# Editing a minibinder against a dipeptide epimerase

The target is a dipeptide epimerase from Pseudomonadota: MQPLMRMRDETWPVSISAQVDIETWELESPFIIARGRQDDIVLTLVTLQSEGITGRGESCPVLHYGETPESVCKQIRAALLLLEQGMHWADLHDEMPAGAARNAVDCAVWDLVAKTSGKRVYEILGLQAPKTVETVYTLSVDTPENMAAAARNAGQYSKLKLKLGGGAIDCDRVRAIREAVPEKTLIADVNEYWTRGMLAEFLPVMAEVGLNMLEQPLKAGDDSDMDGIDRLVPVGADESCHVTGDLLKIRDYYDVVNIKLDKTGGLTEALRLKSKAEEFGLQTMTGCMLGTSLAMAPAHLIAQNCAYVDIDAPLLIGKDRPGGLHYNGGQVSASSPELWG

The starting design is a 94-residue minibinder: SEERRRRVAFLKRKLATLKAVFEKIEEEFDESMEEFKELKREGRATDGDFDELRVIFRIYFRLLGFIHEMEREIKREEEKLEEEEEEEEEEEER

Predicted structure:
């Protein structure tokens, strides 16, 4: 199915007025991965208005991918100027590169079009109404002892995502956590910090502890180093897969594709990527950067029928926008029309 | 590692040139937008004028994407250079 053709079938909003804001959100607890520590996040918020109807989109600029809040807002403002002059988003979408800027605009446009049309985004797309999904809950990198304690204190979550930090201590981490929570589903994310030698050495330990999926062990761009590795545990591409066009170069090296709207540059490309990944026989997961329920709502649509779901960002921030998604433990309900789409 | 240092320096020089060109494209985009707004205010804007804005928009983003691609390549090369230097230091200390 072609999302932009579906969008063209709807009445286009008249006289769009648009703005972008930069927001800083303080985290209740530090978020720690192999690349570093965060105590806050900076988000962009696109607000579109047409005849009293408001559509919104949120994105998270990602420094690792060369984005800053300033560079993302520059890109957003360029698109917003053309939208305000009456240009249809379907004529602009593919001209913007994937990334946080297009994500915020694409999601805001989907929200505005749906509200203007009196339909839900899933209805416009011809999809079934979304069902509650179960997200993993992410544990930051720490000592094996502290991560095991965090896992024990995460009793309301049946599925955990473990951030690993590189090196042999990661094996100690996963053993300690599995001992602490023998029945939980565990996936792990290395964020590119293992070498090929480490991957070959550590994969048997990951299999031993019953790890369900290992995300991005090697650096993006070095994906062929996966060649010849016995994948005792399914391996997922995160940093290595941003858009549909990346699938051919990675499909032989990975079992799971992590779809994040800040990577795809919005819901439109995320739908394309998911469909193509399924056609190639790859499993999919939905992930997120840190963000509020406004960013998680379009991701929740992608999460439908994924093997893994990782939209726990509002839980990790410890606060959310008014009207946010309902989280009951790891169970995440679909978005209200008032929040998004 | 000397070869990699030379490659990094080369890429950085080309990136600086691309950024200078991009600044001119940004200026042209702003000018084209102001011209279009004036045409629209005067009731003279055509579908062709919209198409011209779309072409400028395309150029703007394609050049930005190329700049980002070069920035990523430089980052990868710098990381590999750093790794090579650490390995050389470790071998010298043995």
């Amino acid at each position: 199915m072609q999302p932009l053709m579906r969008m063209r079938d709807e009445t286009w909003p008249v006289s769009i007025s648009a703005q972008v804001d930069i927001e800083t959100w303080e985290l209740e607890s530090p978020f720690i991965i192999a690349r570093g520590r965060q105590d806050d996040i900076v988000l962009t918020l696109v607000t579109l208005q047409s005849e009293g109807i408001t559509g919104r989109g949120e994105s998270c600029p990602v420094l690792h991918y060369g984005e800053t809040p300033e560079s993302v807002c520059k890109q957003i403002r360029a698109a917003l100027l053309l939208l305000e002059q009456g240009m249809h988003w379907a004529d602009l979408h593919d001209e913007m590169p994937a990334g946080a800027a297009r994500n915020a605009v694409d999601c805001a446009v989907w929200d505005l079009v749906a509200k203007t049309s009196g339909k839900r985004v899933y209805e416009i797309l011809g999809l079934q109404a979304p069902k509650t999904v179960e997200t993993v809950y992410t544990l930051s990198v720490d000592t094996p002892e502290n991560m095991a304690a965090a896992a024990r204190n995460a009793g309301q979550y049946s599925k955990l995502k473990l951030k690993l930090g590189g090196g042999a201590i990661d094996c100690d981490r996963v053993r300690a956590i599995r001992e602490a929570v023998p029945e939980k589903t565990l996936i792990a994310d290395v964020n590119e910090y293992w070498t090929r030698g480490m991957l070959a050495e550590f994969l048997p330990v990951m299999a031993e502890v019953g790890l369900n999926m290992l995300e991005q062990p090697l650096k993006a761009g070095d994906d062929s180093d996966m060649d010849g590795i016995d994948r005792l545990v399914p391996v997922g591409a995160d940093e290595s897969c941003h858009v549909t066009g990346d699938l051919l170069k990675i499909r032989d090296y990975y079992d799971v594709v992590n779809i994040k709207l800040d990577k795809t540059g919005g819901l439109t490309e995320a739908l394309r990527l998911k469909s193509k990944a399924e056609e190639f026989g790859l499993q999919t997961m939905t992930g997120c950067m840190l963000g509020t329920s406004l960013a998680m709502a379009p991701a929740h649509l992608i999460a439908q029928n994924c093997a893994y779901v990782d939209i726990d960002a509002p839980l990790l921030i410890g606060k959310d926008r008014p009207g946010g998604l309902h989280y009951n433990g790891g169970q995440v309900s679909a978005s209200s029309p008032e929040l998004w789409g | 590692s000397e070869e990699r240092r030379r490659r990094v320096a080369f890429l950085k020089r080309k990136l600086a040139t691309l950024k200078a060109v991009f600044e001119k494209i940004e200026e042209e985009f702003d000018e084209s937008m102001e011209e279009f707004k004036e045409l629209k205010r005067e009731g003279r804007a055509t579908d062709g004028d919209f198409d011209e804005l779309r072409v400028i928009f395309r150029i703007y983003f394609r050049l930005l994407g190329f700049i980002h691609e070069m920035e990523r390549e430089i980052k990868r090369e710098e990381e590999k250079l750093e790794e090579e230097e650490e390995e050389e230091e470790e071998e010298e200390e043995r």

The site centers on a helical target surface where Ala78, Leu81, Leu82, Met87 and Leu92 form a hydrophobic patch, bordered by Lys74, Gln85, Asp91 and Glu95. Both binder helices lie against it, and helix 2 continues toward target loops bearing His64 and Lys219. All structures and binding outcomes here are computed predictions, with no assay behind them.

Each mutant is built on the best design so far, the incumbent. Edits always refer to the binder.

## M33F/F61K/E79V

Met33 on helix 1 rests against target Leu81, Leu82 and Gln85. On helix 2, Phe61 contacts target Gln75, Ala78, Glu95, Met96 and Pro97, while Glu79 grazes Lys219.

The mutant scores far below the incumbent and cannot be placed reliably on the target. Putting a charge in place of the well-packed Phe61 ring is a plausible cause, though the other edits may contribute.

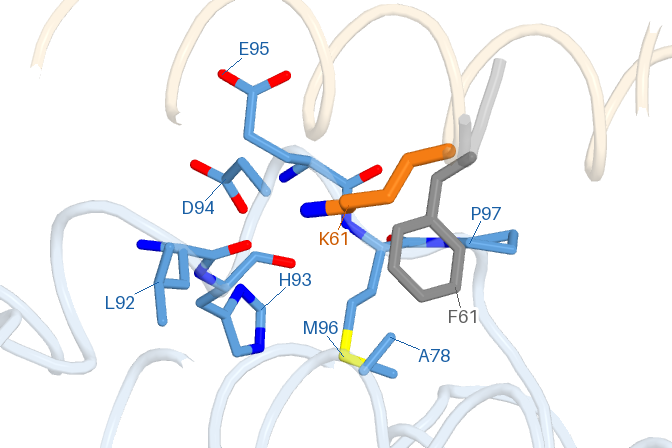
F61K overlaid on the earlier pose near target Ala78, Glu95, Met96 and Pro97, with the old side chain gray, the new one orange and target residues blue. Throughout, dashed lines are the polar contacts of just the one model drawn; the text goes by what most predictions agree on, which may be fewer bonds.

## F50H/R58L/K75G

Along helix 2, Phe50 touches target Met87, Arg58 forms a salt bridge with target Glu95, and Lys75 hydrogen-bonds to target His64.

This combination scores below the incumbent. His50 only brushes target Gln85, Leu58 meets Glu95 without pairing charges, and Gly75 lets go of the loop. The lost polar contacts may explain the drop, as may glycine's tendency to loosen a helix.

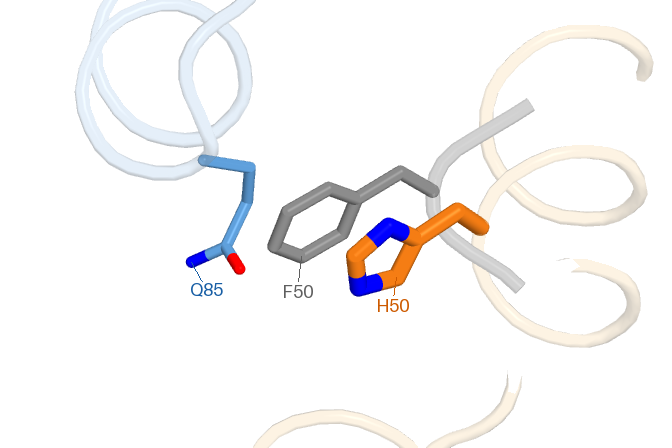
F50H beside target Gln85, with the old binder overlaid on the new pose.

## M33R/F57Y/E79K

Met33 covers target Leu81, Leu82 and Gln85, and Glu79 lies at the edge of target Lys219. Phe57, on helix 2, nestles among target Ala79, Leu82, Leu92, Glu95 and Met96.

The result scores below the incumbent. Arg33 retains only Leu81, Tyr57 shifts to target Ala78, Leu81 and Leu82, and Lys79 lies against Lys219. Added polarity over the hydrophobic patch and neighboring positive charges are both possible costs.

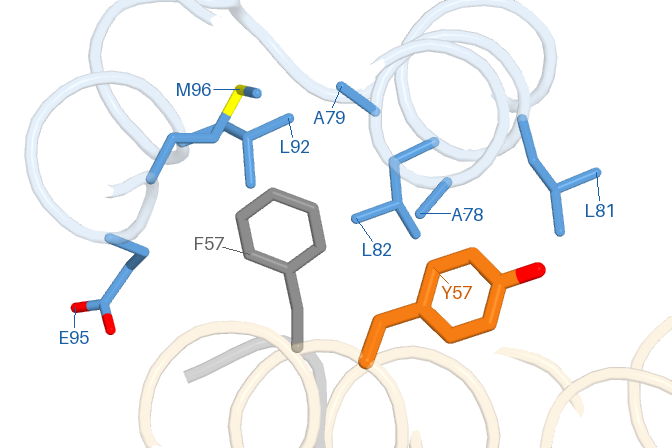
F57Y among target Ala78, Leu81, Leu82 and Leu92.

## E26K/L53Q/E83Q

Glu26 on helix 1 and Glu83 on helix 2 form salt bridges with target Lys74 and Lys219, respectively. Leu53, on helix 2, leans on target Leu82.

Together the edits score far below the incumbent. Both bridges disappear, and Gln53 hardly reaches target Leu82 and Met87. Losing charge pairing and hydrophobic packing at once probably hurts, but their shares cannot be separated.

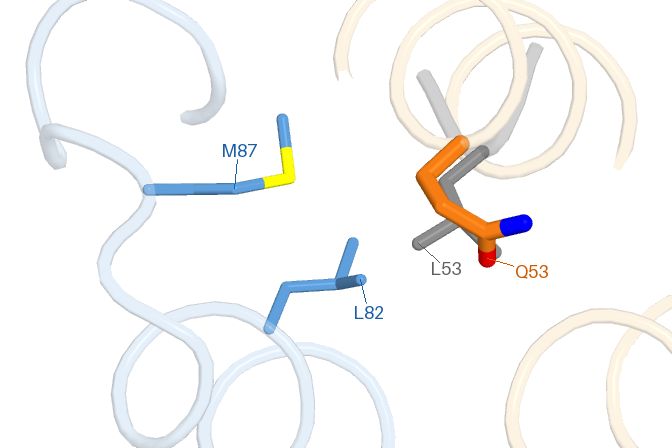
L53Q near target Leu82 and Met87.

## K37V/F50M/R54V

Lys37 on helix 1 skims target Leu81 and Gln85. On helix 2, Phe50 meets target Met87, and Arg54 pairs with target Asp91.

The mutant scores about level with the incumbent and is not kept. Val37 skims Gln85, while Met50 and Val54 both contact Met87. The Asp91 bridge seems dispensable, or else the new nonpolar contact offsets its loss.

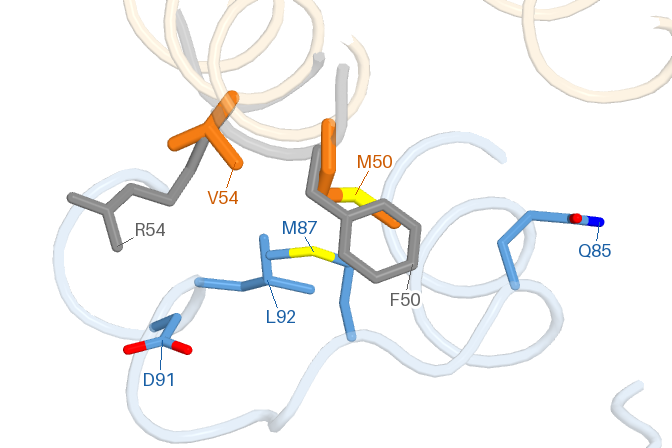
F50M/R54V with target Gln85, Met87, Asp91 and Leu92.

## Y60K/L64Q/E83Y

On helix 2, Tyr60 lightly touches target Lys74 and Ala78, Leu64 rests on target Gln75, and Glu83 bridges to target Lys219.

The score is essentially unchanged, so the incumbent stays. Lys60 brushes Ala78, Gln64 keeps Gln75, and Tyr83 finds no lasting partner. The Glu83 bridge thus looks expendable, which points suspicion for the earlier large drop toward E26K or L53Q.

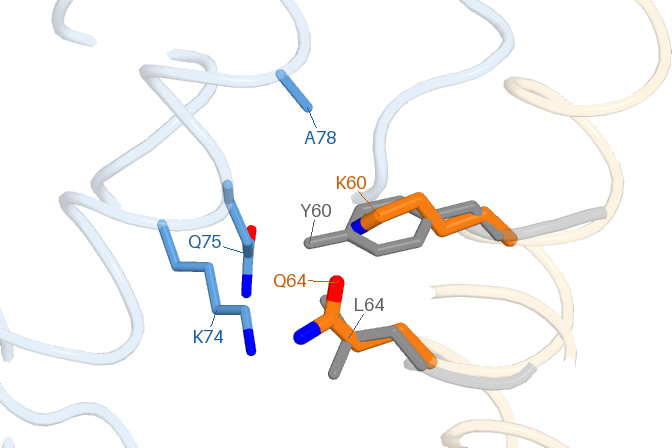
Y60K/L64Q facing target Lys74, Gln75 and Ala78.

## F50H

Here only Phe50, which lies against target Met87, changes.

It scores about even with the incumbent and is not adopted. His50 preserves the Met87 contact, and binder Phe29 picks up target Leu82. Since a more polar ring is tolerated here, the drop with F50H/R58L/K75G more likely involves its other edits.

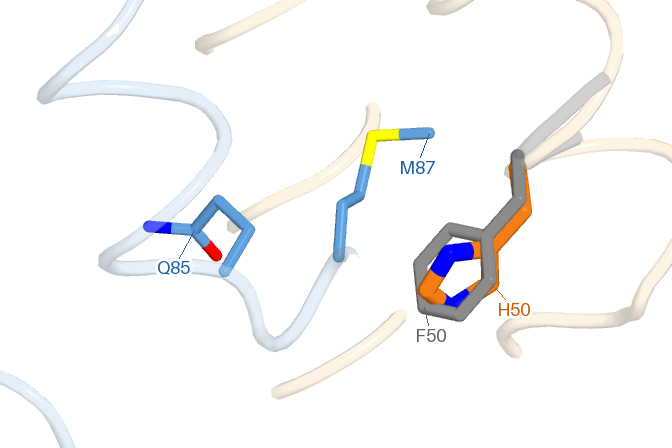
F50H next to target Gln85 and Met87.

## F50Y/F57L/Y60E

Phe50 contacts target Met87, Phe57 sits in the hydrophobic patch, and Tyr60 grazes target Lys74 and Ala78.

This mutant scores below the incumbent. Tyr50 turns to target Gln85 and hydrogen-bonds to its backbone, Leu57 reaches just Ala78 and Leu82, and Glu60 has no stable contact. Binder Phe61 also leaves Ala78. An acid beside the patch or the redirected ring at 50 could be responsible, but no edit is isolated.

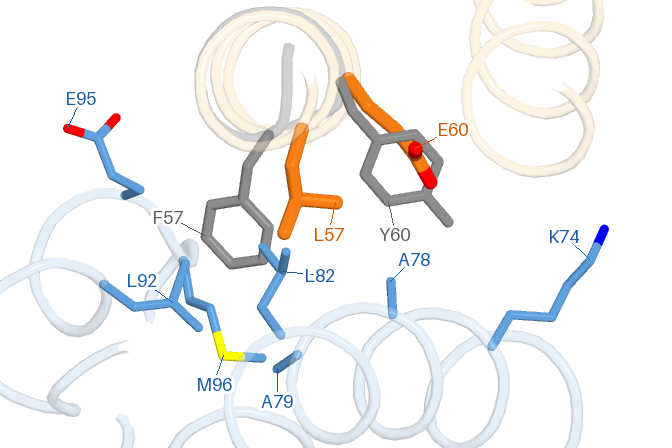
F57L/Y60E with target Lys74, Ala78, Leu82 and Leu92.

## K40Y/F50M/K80H

Lys40 on helix 1 hydrogen-bonds to the backbone of target Gln85. Phe50 touches target Met87, and Lys80, far along helix 2, just reaches target Asp222.

The outcome is a near tie, leaving the incumbent in place. Tyr40 loses the hydrogen bond, Met50 holds Met87, and His80 gains a hydrogen bond to Asp222. The gain and loss may cancel, or both may be minor.

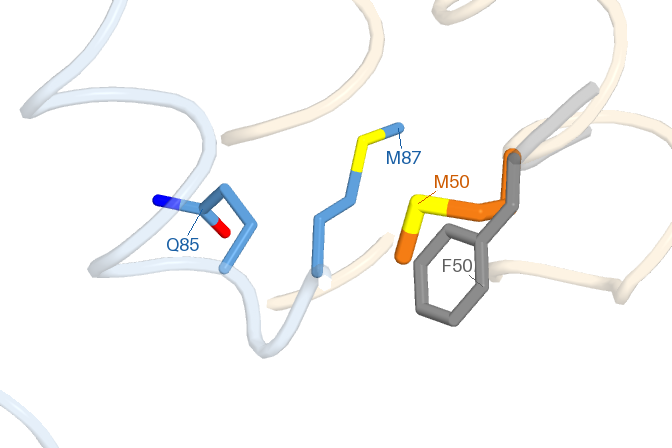
F50M alongside target Gln85 and Met87.

## F57L

This single edit shrinks Phe57, which contacts target Ala79, Leu82, Leu92, Glu95 and Met96.

The mutant scores on a par with the incumbent and is set aside. Leu57 covers only target Ala78 and Leu82, but binder Phe29 gains target Leu81 and binder Arg54 bridges to Glu95, perhaps compensating. The ring appears unnecessary, and F57L alone does not explain the drop with F50Y/F57L/Y60E.

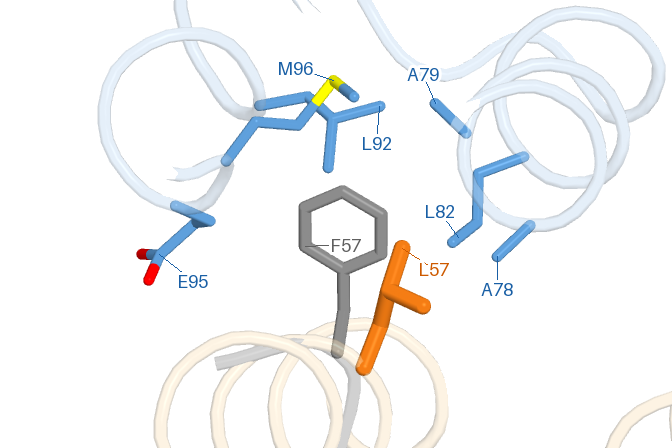
F57L amid target Ala78, Leu82, Leu92 and Met96.

## F29H/K37F/L53R

Phe29 on helix 1 sits on target Ala78, Lys37 skims target Leu81 and Gln85, and Leu53 meets target Leu82.

The score falls far below the incumbent's, with no dependable pose from which to read contacts. Polar or charged groups at 29 and 53 probably suit the patch poorly. Both mutants that make position 53 polar fare very badly, though each carries other edits.

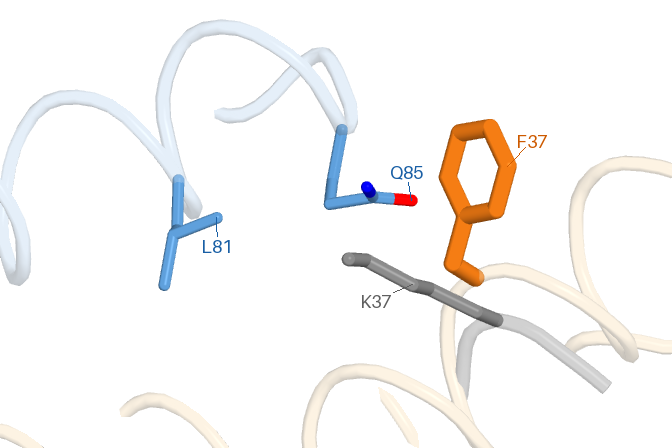
K37F near target Leu81 and Gln85.

## R76Y

Arg76, on helix 2, makes no persistent contact with the target.

The mutant scores above the incumbent and replaces it. Tyr76 lies against target Lys219, Gly221 and Asp222 and hydrogen-bonds to Asp222. As the only edit, it earns the credit. Its ring can cover the loop while its hydroxyl supplies a polar bond, likely anchoring the binder away from the main patch.

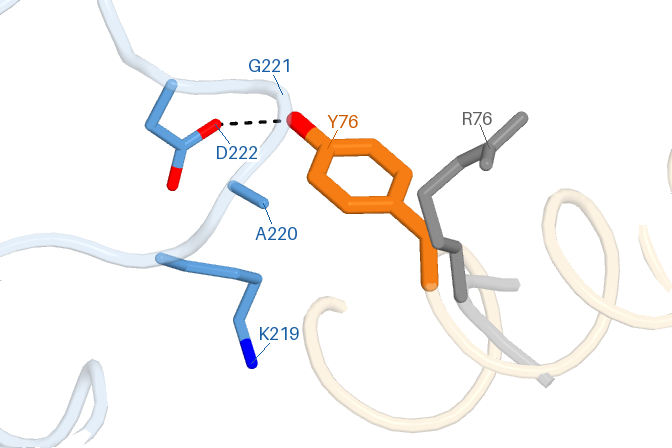
R76Y at target Lys219, Ala220, Gly221 and Asp222.

## R54H/F57I/R58K

In the incumbent carrying R76Y, Arg54 touches target Met87, Phe57 contacts target Ala78, Leu82, Leu92 and Glu95, and Arg58 bridges to Glu95.

These edits score above the incumbent, and all are carried forward. His54 fits against Leu82, Met87 and Glu95, hydrogen-bonding to the last. Ile57 covers Ala78 and Leu82, and Lys58 touches Glu95 without a salt bridge. Histidine may suit this boundary between nonpolar and acidic surface, but the gain belongs to the set.

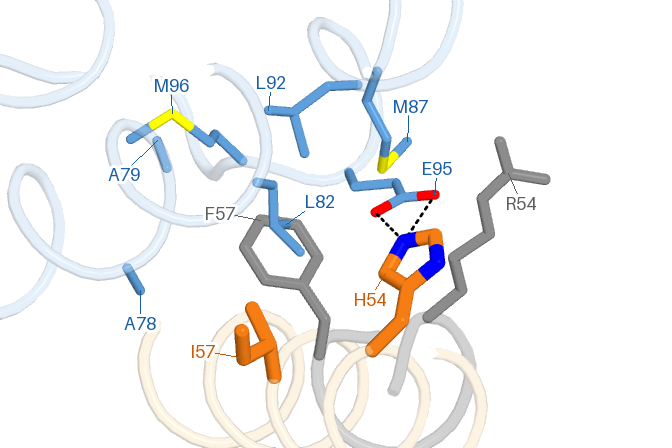
R54H/F57I with target Ala78, Leu82, Met87 and Glu95.

## E26Y/H54M/K75Q

Glu26 pairs with target Lys74, His54 contacts target Leu82, Met87 and Glu95, and Lys75 hydrogen-bonds to target His64.

The mutant scores below the incumbent. Tyr26 touches Lys74 without the salt bridge, Met54 keeps its hydrophobic partners but loses Glu95, and Gln75 still bonds to His64. Binder Asp30 also loses a bridge to Lys74, although binder Glu23 gains one. Weaker polar pairing around the patch is a reasonable explanation.

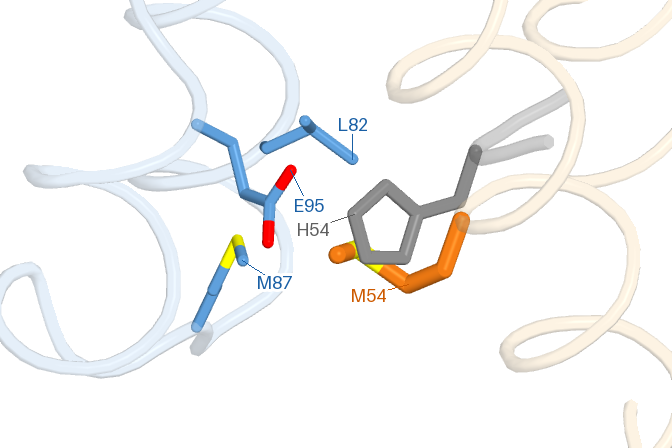
H54M beside target Leu82, Met87 and Glu95.

## D30Y/F36Y/F50Q

On helix 1, Asp30 bridges to target Lys74, and Phe36 rests on target Leu81 and Gln85. Phe50 now contacts target Leu82, Gln85 and Met87.

Scoring above the incumbent, this mutant takes its place. Tyr30 settles on Leu81, Tyr36 keeps Gln85, and Gln50 only brushes Gln85. Binder Met33 regains Leu82 and Gln85, and binder Lys40 recovers its bond to the Gln85 backbone. Helix 1 may be better seated, though no single edit can be credited.

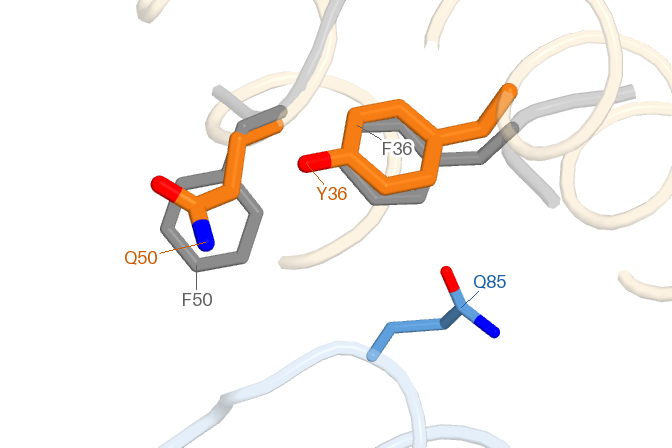
F36Y/F50Q around target Gln85, with the old binder overlaid on the new pose.

## The resulting design

The best design carries D30Y/F36Y/F50Q/R54H/F57I/R58K/R76Y and scores far above the start, with a confidently predicted interface.

Its sequence is: SEERRRRVAFLKRKLATLKAVFEKIEEEFYESMEEYKELKREGRATDGDQDELHVIIKIYFRLLGFIHEMEREIKYEEEKLEEEEEEEEEEEER

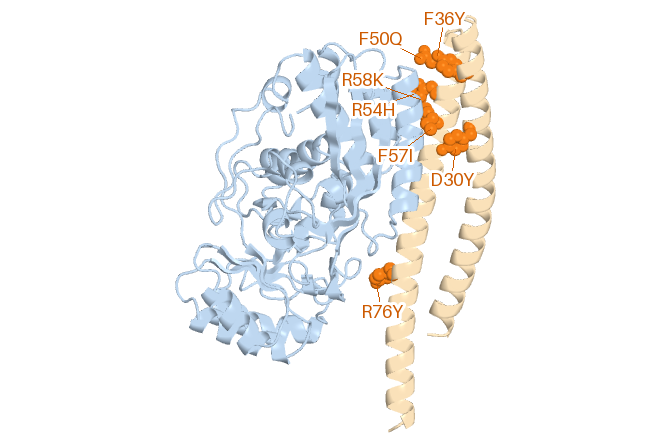
The whole final complex, with the target pale blue, the binder pale orange and side chains that differ from the start as orange spheres.

## What this target wants

The predictions favor a hydrophobic center. Binder Phe29, Tyr30, Met33, Leu53, Ile57 and Phe61 cover the target surface around Ala78, Leu81, Leu82 and Leu92. Position 57 can be aliphatic or aromatic, and position 50 accepts varied side chains.

Around that center, they favor polar partners: binder Glu26 for target Lys74, Lys40 for target Gln85, His54 near target Asp91 and Glu95, and a hydrogen-bonding residue at 75 for target His64. Tyrosine at 76, against the target's Lys219 to Asp222 loop, is the only edit shown to improve predicted binding by itself.

The predictions argue against charged or strongly polar residues at 29, 33, 53 and 61, against removing the acid at 26, and against glycine at 75. Each of these warnings rests on combined edits, so each remains an inference.